Side-chain replacements in a minibinder for a MIP18 family-like protein

The surface that this 79-residue minibinder covers on its target, a MIP18 family-like domain-containing protein, consists mostly of loops, with a few residues from helices. All structures and changes in binding described here come from computation, not from experiment.

Target sequence: MAGARLQALPALTVEDIYAALRDCFDPEVKLNLVDLGLIYDVAIEADPHAAPSFPRQRVKVRMTLTTPQCPASGLIFEQVHNRLAAIQQVSRAEVDLVWEPKWTAHRISAAGRAQLGL

Starting binder: SERRERLRRAWREDLSEIRARFSPEDRAAMERAFADPQDALDMFMILMPRNGLSILQNPEAMAFMKELLRWLIDEEEAQ

Structure prediction before any mutation:
Amino acid sequence: MAGARLQALPALTVEDIYAALRDCFDPEVKLNLVDLGLIYDVAIEADPHAAPSFPRQRVKVRMTLTTPQCPASGLIFEQVHNRLAAIQQVSRAEVDLVWEPKWTAHRISAAGRAQLGL
Amino acid sequence: SERRERLRRAWREDLSEIRARFSPEDRAAMERAFADPQDALDMFMILMPRNGLSILQNPEAMAFMKELLRWLIDEEEAQ
Repeated sequence: MAGARLQALPALTVEDIYAALRDCFDPEVKLNLVDLGLIYDVAIEADPHAAPSFPRQRVKVRMTLTTPQCPASGLIFEQVHNRLAAIQQVSRAEVDLVWEPKWTAHRISAAGRAQLGL
Repeated sequence: SERRERLRRAWREDLSEIRARFSPEDRAAMERAFADPQDALDMFMILMPRNGLSILQNPEAMAFMKELLRWLIDEEEAQ
């Protein structure tokens, strides 16, 4: 049936965004961005321009890198933006790279420490 | 500290082939960075790709980075 793609999808949660971001990796560290502690904030808001029968959300992620001089910064930024933009409910994805507070290794999650043998 | 000197020795000896690929200036910068665990981690992660090397694809470099991370975590937890 041609109408199967017209059904509304459930609203995104912050947990959905963190799950998506676990598919993104720092190319120099064998760890996803969430467990590495690079994601500082996730904000989701309804898109006021979306049709009422097909609601969509805007997603904003504030994140950092392990160092400001990271040569892979462009690749990480692009990876995150593309991953978020691929979510069907997402009409706009914004990724803000921030440098305050500075990342420290304390931000690595317990799961990340276990995976790295720390 | 004992950890600092062990890691400085590992940089000089265990990573000697990697270190040889660094420019003299970058080798000196890395040596100075051992004064502080965050600086040592930052400098290692900056200088490896600057000198055409991948941490992920060099098991010795990956092991060394994990030791730097361990040092940094332990210093932060001791505060």

Each step makes one replacement in the best design so far and is compared with that design.

1. What does R70Q do in the binder's fourth helix? The variant ranks lower than the starting design. Glutamine is polar like arginine, but shorter and uncharged. Neither design can be placed reliably on the target, so no particular contact explains the drop.

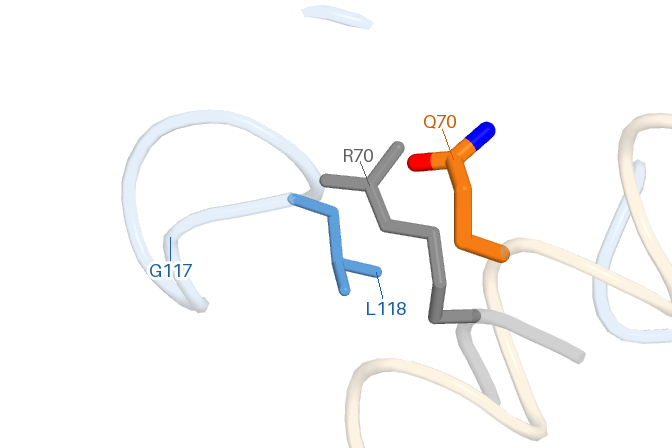
R70Q is shown with the old side chain in gray, the new one in orange, and target residues Gly117 and Leu118 in blue. Dashes in these pictures mark polar contacts in a single prediction; some don't hold up in repeat predictions, and the text doesn't count them.

2. How does M45Y fare in the third helix? It is expected to reduce affinity. A flexible methionine gives way to a broad, rigid ring, but with the binding arrangement uncertain before and after, a poorer fit is only a guess.

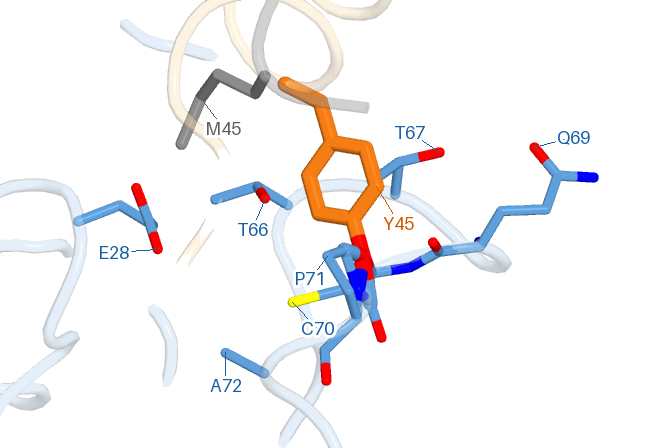
M45Y is shown with nearby target residues, including Thr66, Thr67, Gln69 and Pro71.

3. What follows from D42N, also in the third helix? The ranking stays about the same. Asparagine keeps the shape of aspartate without its negative charge, and the model still cannot say where the binder sits. The starting design is retained.

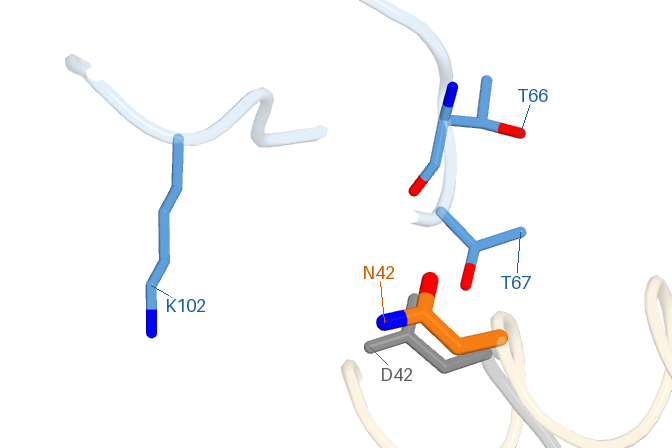
D42N appears beside target Thr66, Thr67 and Lys102.

4. What about L41K, one position earlier? This design ranks lower. Putting a charge in place of a hydrophobic leucine may be costly if the site is partly buried, though there are no dependable contacts to check that against.

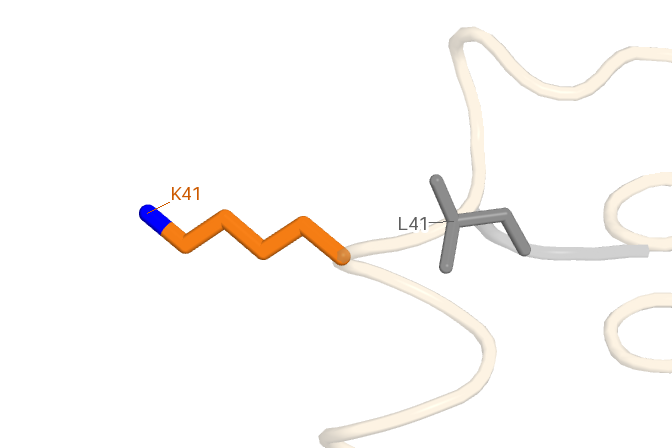
L41K is shown with the old binder laid onto the new pose and no target residue within drawing range.

5. How does the fourth helix take E77W? Affinity is expected to fall. The replacement trades an acidic side chain for a large aromatic one. The binder's placement remains unresolved, so the cause is unclear.

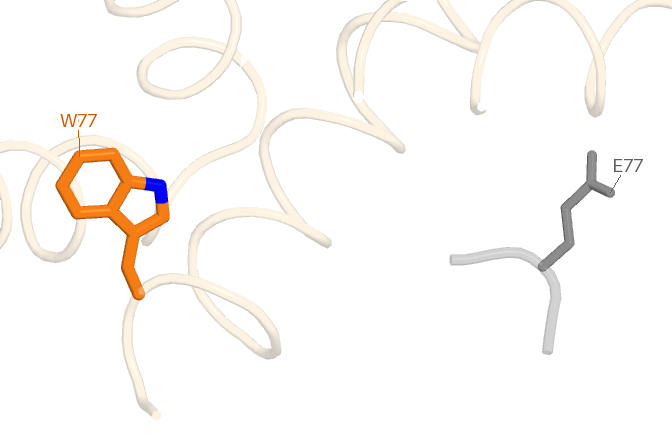
E77W is shown with the old binder superimposed on the new pose and no target residue near enough to draw.

6. Does I55Y, in a binder loop, make a difference? It ranks about level with the start and is not kept. Whereas Ile55 has no trustworthy contacts, Tyr55 is modelled lying against target Glu28 and making a backbone hydrogen bond to it. A describable contact does not by itself mean a higher rank.

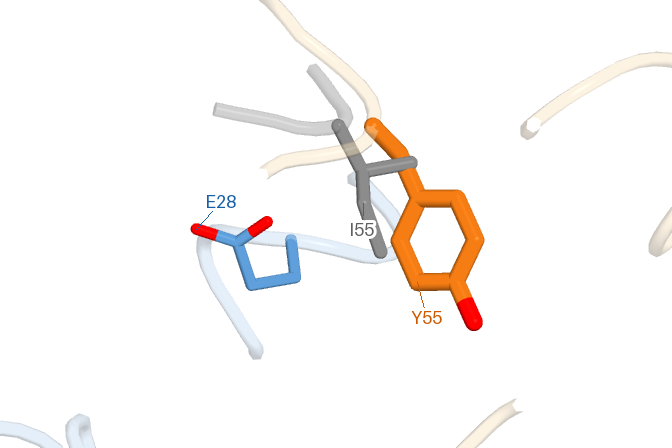
I55Y is drawn with target Glu28.

7. What comes of M65F in the fourth helix? Predicted binding is essentially unchanged. Phe65 rests against target Val29, a reasonable pairing of nonpolar groups, but the starting model is too uncertain to show what Met65 does. The start remains the best design so far.

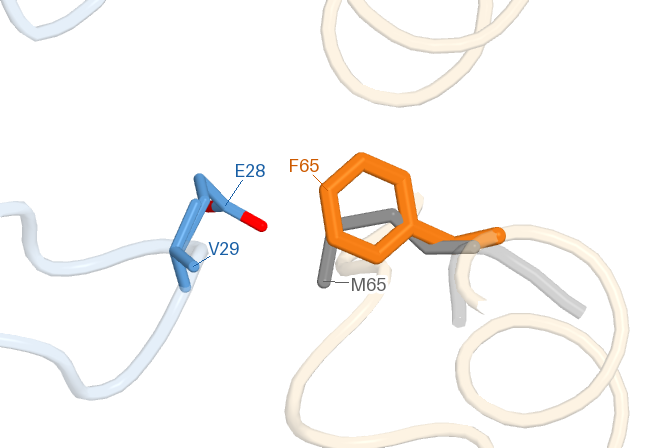
M65F is shown near target Glu28 and Val29.

8. What happens with L56G, back in the loop? The variant ranks far higher and becomes the best design so far. With Leu56 the binder has no reliable placement, while Gly56 makes backbone hydrogen bonds to target Glu28 and Lys30. Glycine has no side chain to accommodate and can adopt backbone angles that are difficult for leucine. It probably lets the binder's loop approach the target's loop closely enough to bond.

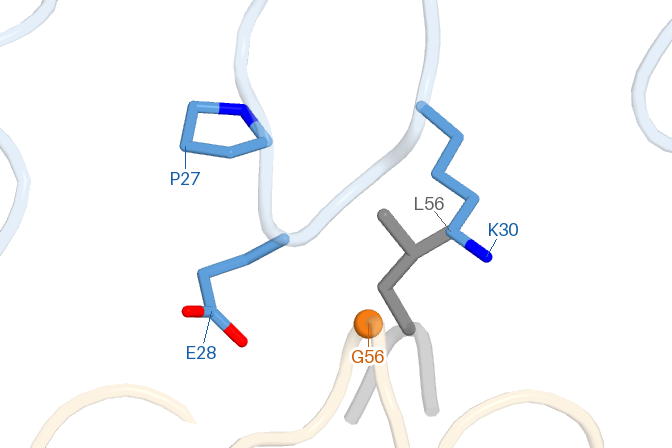
L56G is shown with target Pro27, Glu28 and Lys30.

9. With Gly56 in place, how does D42Q compare? It ranks about the same, and Asp42 stays. The salt bridge from this third-helix position to target Lys102 becomes a hydrogen bond, and binder Ser54 gains a hydrogen bond to target Glu28. A neutral polar partner may be enough for the lysine, or the two changes may offset each other.

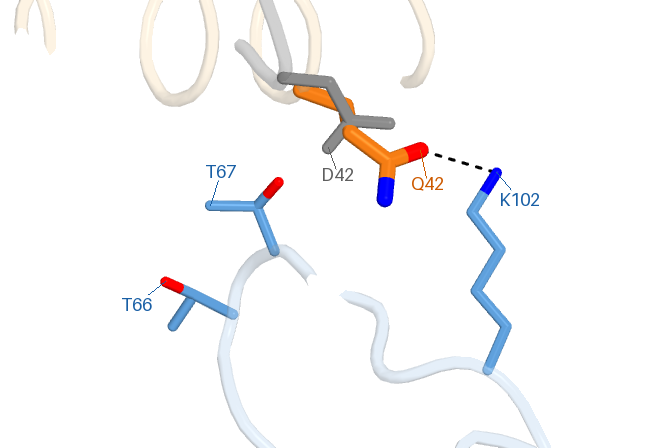
D42Q is drawn alongside target Thr66, Thr67 and Lys102.

10. What is the effect of L69Y in the fourth helix? It is expected to reduce affinity. Leu69 touches target Leu118, whereas tyrosine also reaches target Val29, Trp103, Ile108 and Leu116. Meanwhile, binder Ile46 loses its contact with target Thr67. The rigid ring and its polar hydroxyl may sit awkwardly in this hydrophobic patch and shift the binder, despite touching more of the target.

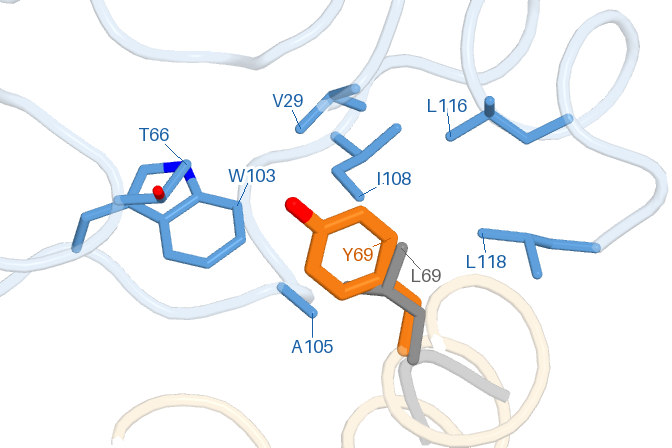
L69Y is shown among target residues including Val29, Trp103, Ile108, Leu116 and Leu118.

11. And L69M, at the same position? This one ranks higher and is carried forward with L56G. Met69 keeps leucine's contact with target Leu118 and adds target Ala105 and Ile108. Elsewhere, binder Ser54 gains a hydrogen bond to target Glu28, and binder Leu72 moves its packing from target Ala105 to His106. Being unbranched, flexible and nonpolar, methionine plausibly reaches further into the patch than leucine without the bulk of tyrosine.

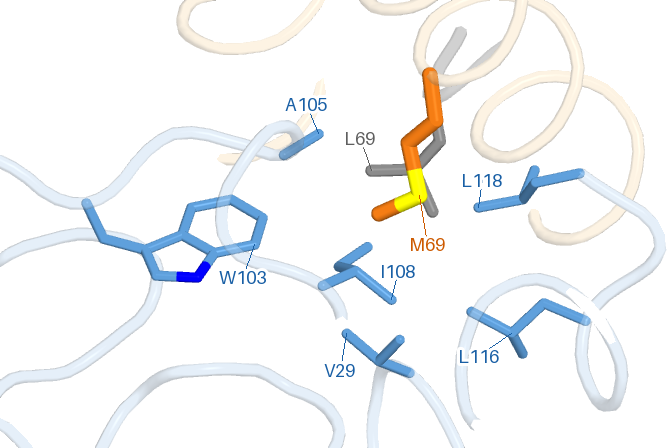
L69M is shown among target residues including Ala105, Ile108 and Leu118.

12. Where does K66F, about a helical turn away, leave the design? It ranks lower. Both Lys66 and Phe66 lie against target Leu116, so the contacts do not account for the result. Lysine's long carbon chain can already pack against a leucine while its charged tip stays in water, and a ring need not do better.

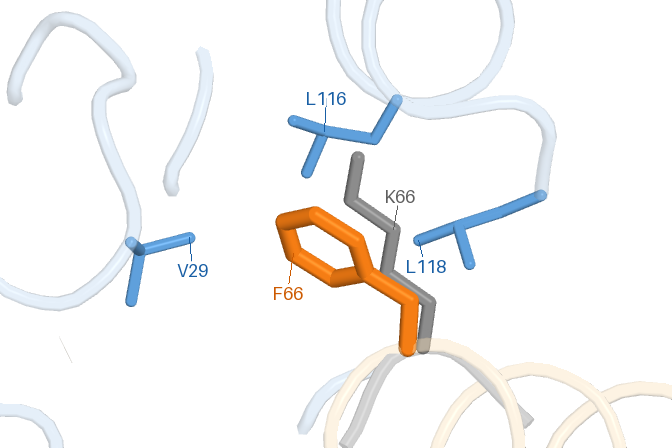
K66F appears with target Val29, Leu116 and Leu118.

13. How does the loop respond to I55R? The replacement is expected to reduce affinity. Isoleucine and arginine both make a backbone hydrogen bond to target Glu28, and the new positive charge forms no salt bridge with that glutamate. Why the design falls behind is not evident from the contacts.

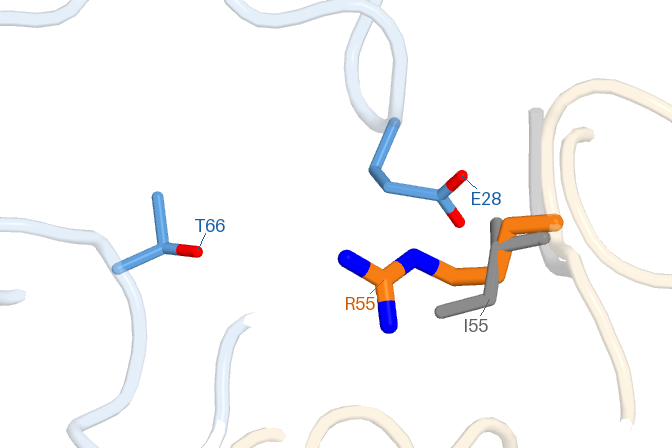
I55R is drawn with target Glu28 and Thr66.

14. What does Q38Y bring to the third helix? The rank hardly moves, so Gln38 is retained. Tyrosine keeps glutamine's contact with target Thr104 and extends to target Lys102, while binder Leu72 stops packing against target His106. The gain and the loss may roughly cancel.

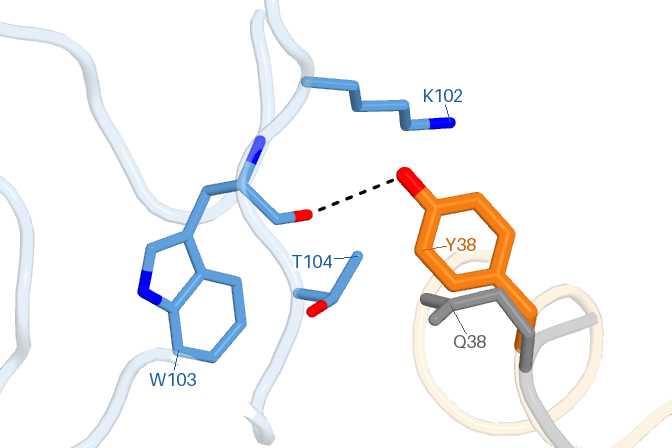
Q38Y is shown beside target Lys102, Trp103 and Thr104.

15. What results from L72A in the fourth helix? It is expected to enhance affinity, and it joins L56G+L69M in the best design so far. Leu72 lies against target His106 and makes a backbone hydrogen bond to it, whereas Ala72 only grazes target Ala105. The gains appear elsewhere: binder Gln38 hydrogen-bonds to the backbone of target Ala105, binder Leu41 meets target Trp103, and binder Glu77 hydrogen-bonds to target His106. The smaller side chain may allow both helices to settle more closely onto this stretch of the target.

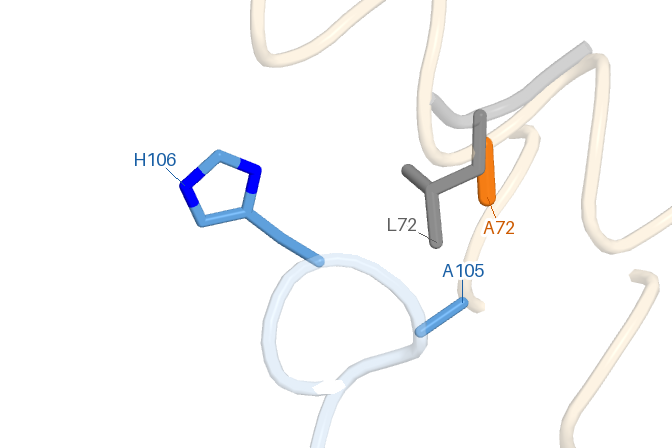
L72A is shown with target Ala105 and His106.

16. How does M65F fare in this altered binder? Here it ranks lower. Phenylalanine touches target Val29 just as methionine does, and binder Lys66 gains a hydrogen bond to the backbone of target Leu116. However, binder Gln38 loses its bond to target Ala105, and binder Leu41 and Met62 part from target Trp103 and Lys30, respectively. A ring that makes little difference in the poorly defined complex of step 7 seems to disturb a more closely fitted one.

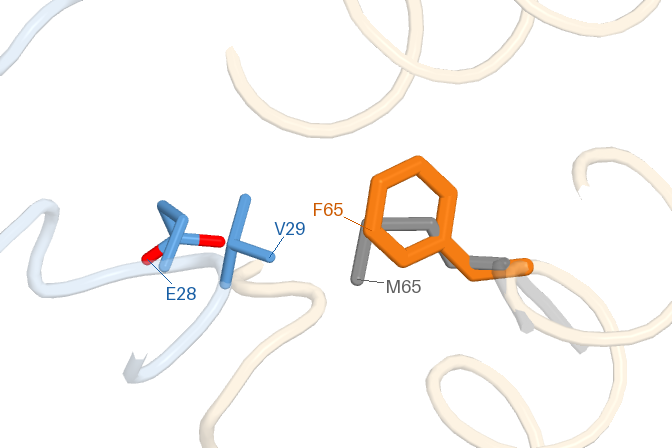
M65F is drawn next to target Glu28 and Val29.

17. What does R70Q do in the same setting? Predicted affinity holds about steady, and Arg70 is kept. Glutamine gives up arginine's hydrogen bond to the backbone of target Gly117 but stays against target Leu118, which binder Lys66 no longer touches. That hydrogen bond appears dispensable here, although the lower rank in step 1 suggests that the effect depends on the rest of the binder.

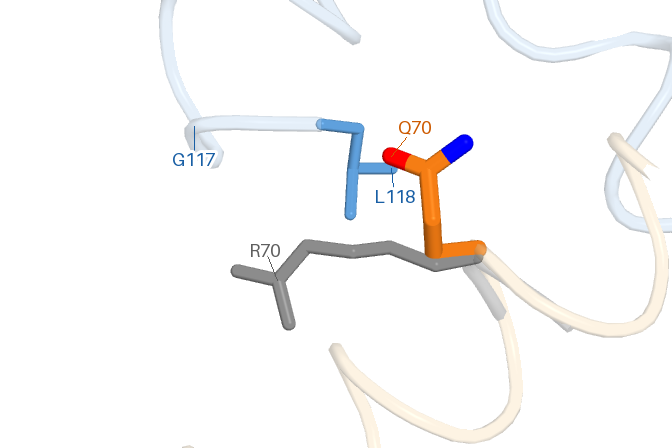
R70Q appears beside target Gly117 and Leu118.

18. How does L41M compare, in the third helix? It ranks lower than the best design so far. Met41 keeps leucine's contact with target Trp103 and adds target Ala105, but binder Gln38 loses its hydrogen bond to that alanine's backbone. The longer side chain may crowd a polar contact that is worth more than the added packing.

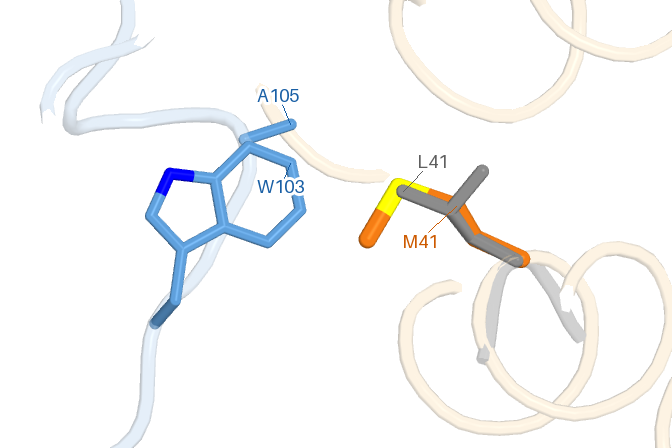
L41M is shown with target Trp103 and Ala105.

The best design overall is L56G+L69M+L72A, which ranks far higher than the start and has a confidently predicted interface.

Its sequence: SERRERLRRAWREDLSEIRARFSPEDRAAMERAFADPQDALDMFMILMPRNGLSIGQNPEAMAFMKELMRWAIDEEEAQ

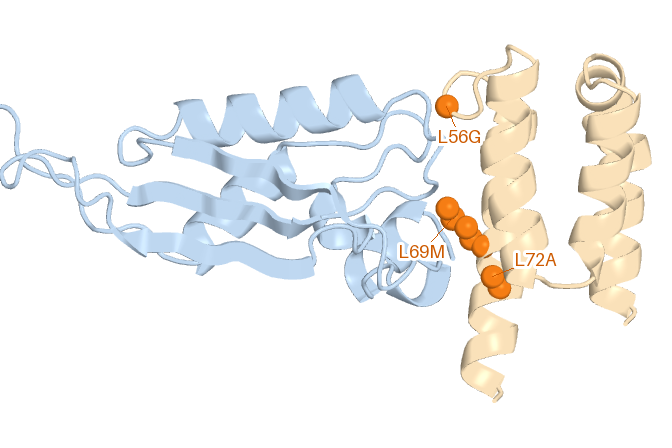
The whole final complex shows the target in pale blue and the binder in pale orange, with orange spheres marking L56G+L69M+L72A.

Against this target, the predictions favor a binder that combines a closely approaching loop with two well-seated helices. In the loop, binder Ser54, Ile55 and Gly56 hydrogen-bond to target Glu28, and Gly56 also bonds to target Lys30. Much of this bonding involves backbone, and glycine at position 56 gives the largest predicted gain.

Along the fourth helix, binder Met62, Met65, Lys66, Met69, Arg70 and Ile73 cover a largely hydrophobic surface that includes target Val29, Ala105, Ile108, Leu116 and Leu118. Flexible side chains are favored here, with methionine at 65 and 69 and lysine at 66, along with a small alanine at 72. Toward the helix's end, binder Glu76 and Glu77 meet target His106, and Glu77 forms a salt bridge with target Arg113.

On the third helix, the predictions favor leucine at 41 against target Trp103, and accept aspartate or glutamine at 42 opposite target Lys102. Binder Gln38 bonds to the backbone of target Ala105, while binder Met45, Ile46 and Pro49 cover target Thr66, Thr67, Gln69 and Pro71.

The rankings argue against leucine at binder positions 56 and 72, the aromatic rings tried at 65, 66 and 69, arginine at 55 and methionine at 41. Lys41, Tyr45 and Trp77 are also disfavored, though they are tested only in a binder of uncertain placement. Overall, the predictions favor side chains that leave room for their neighbors' contacts over those that simply touch more of the target.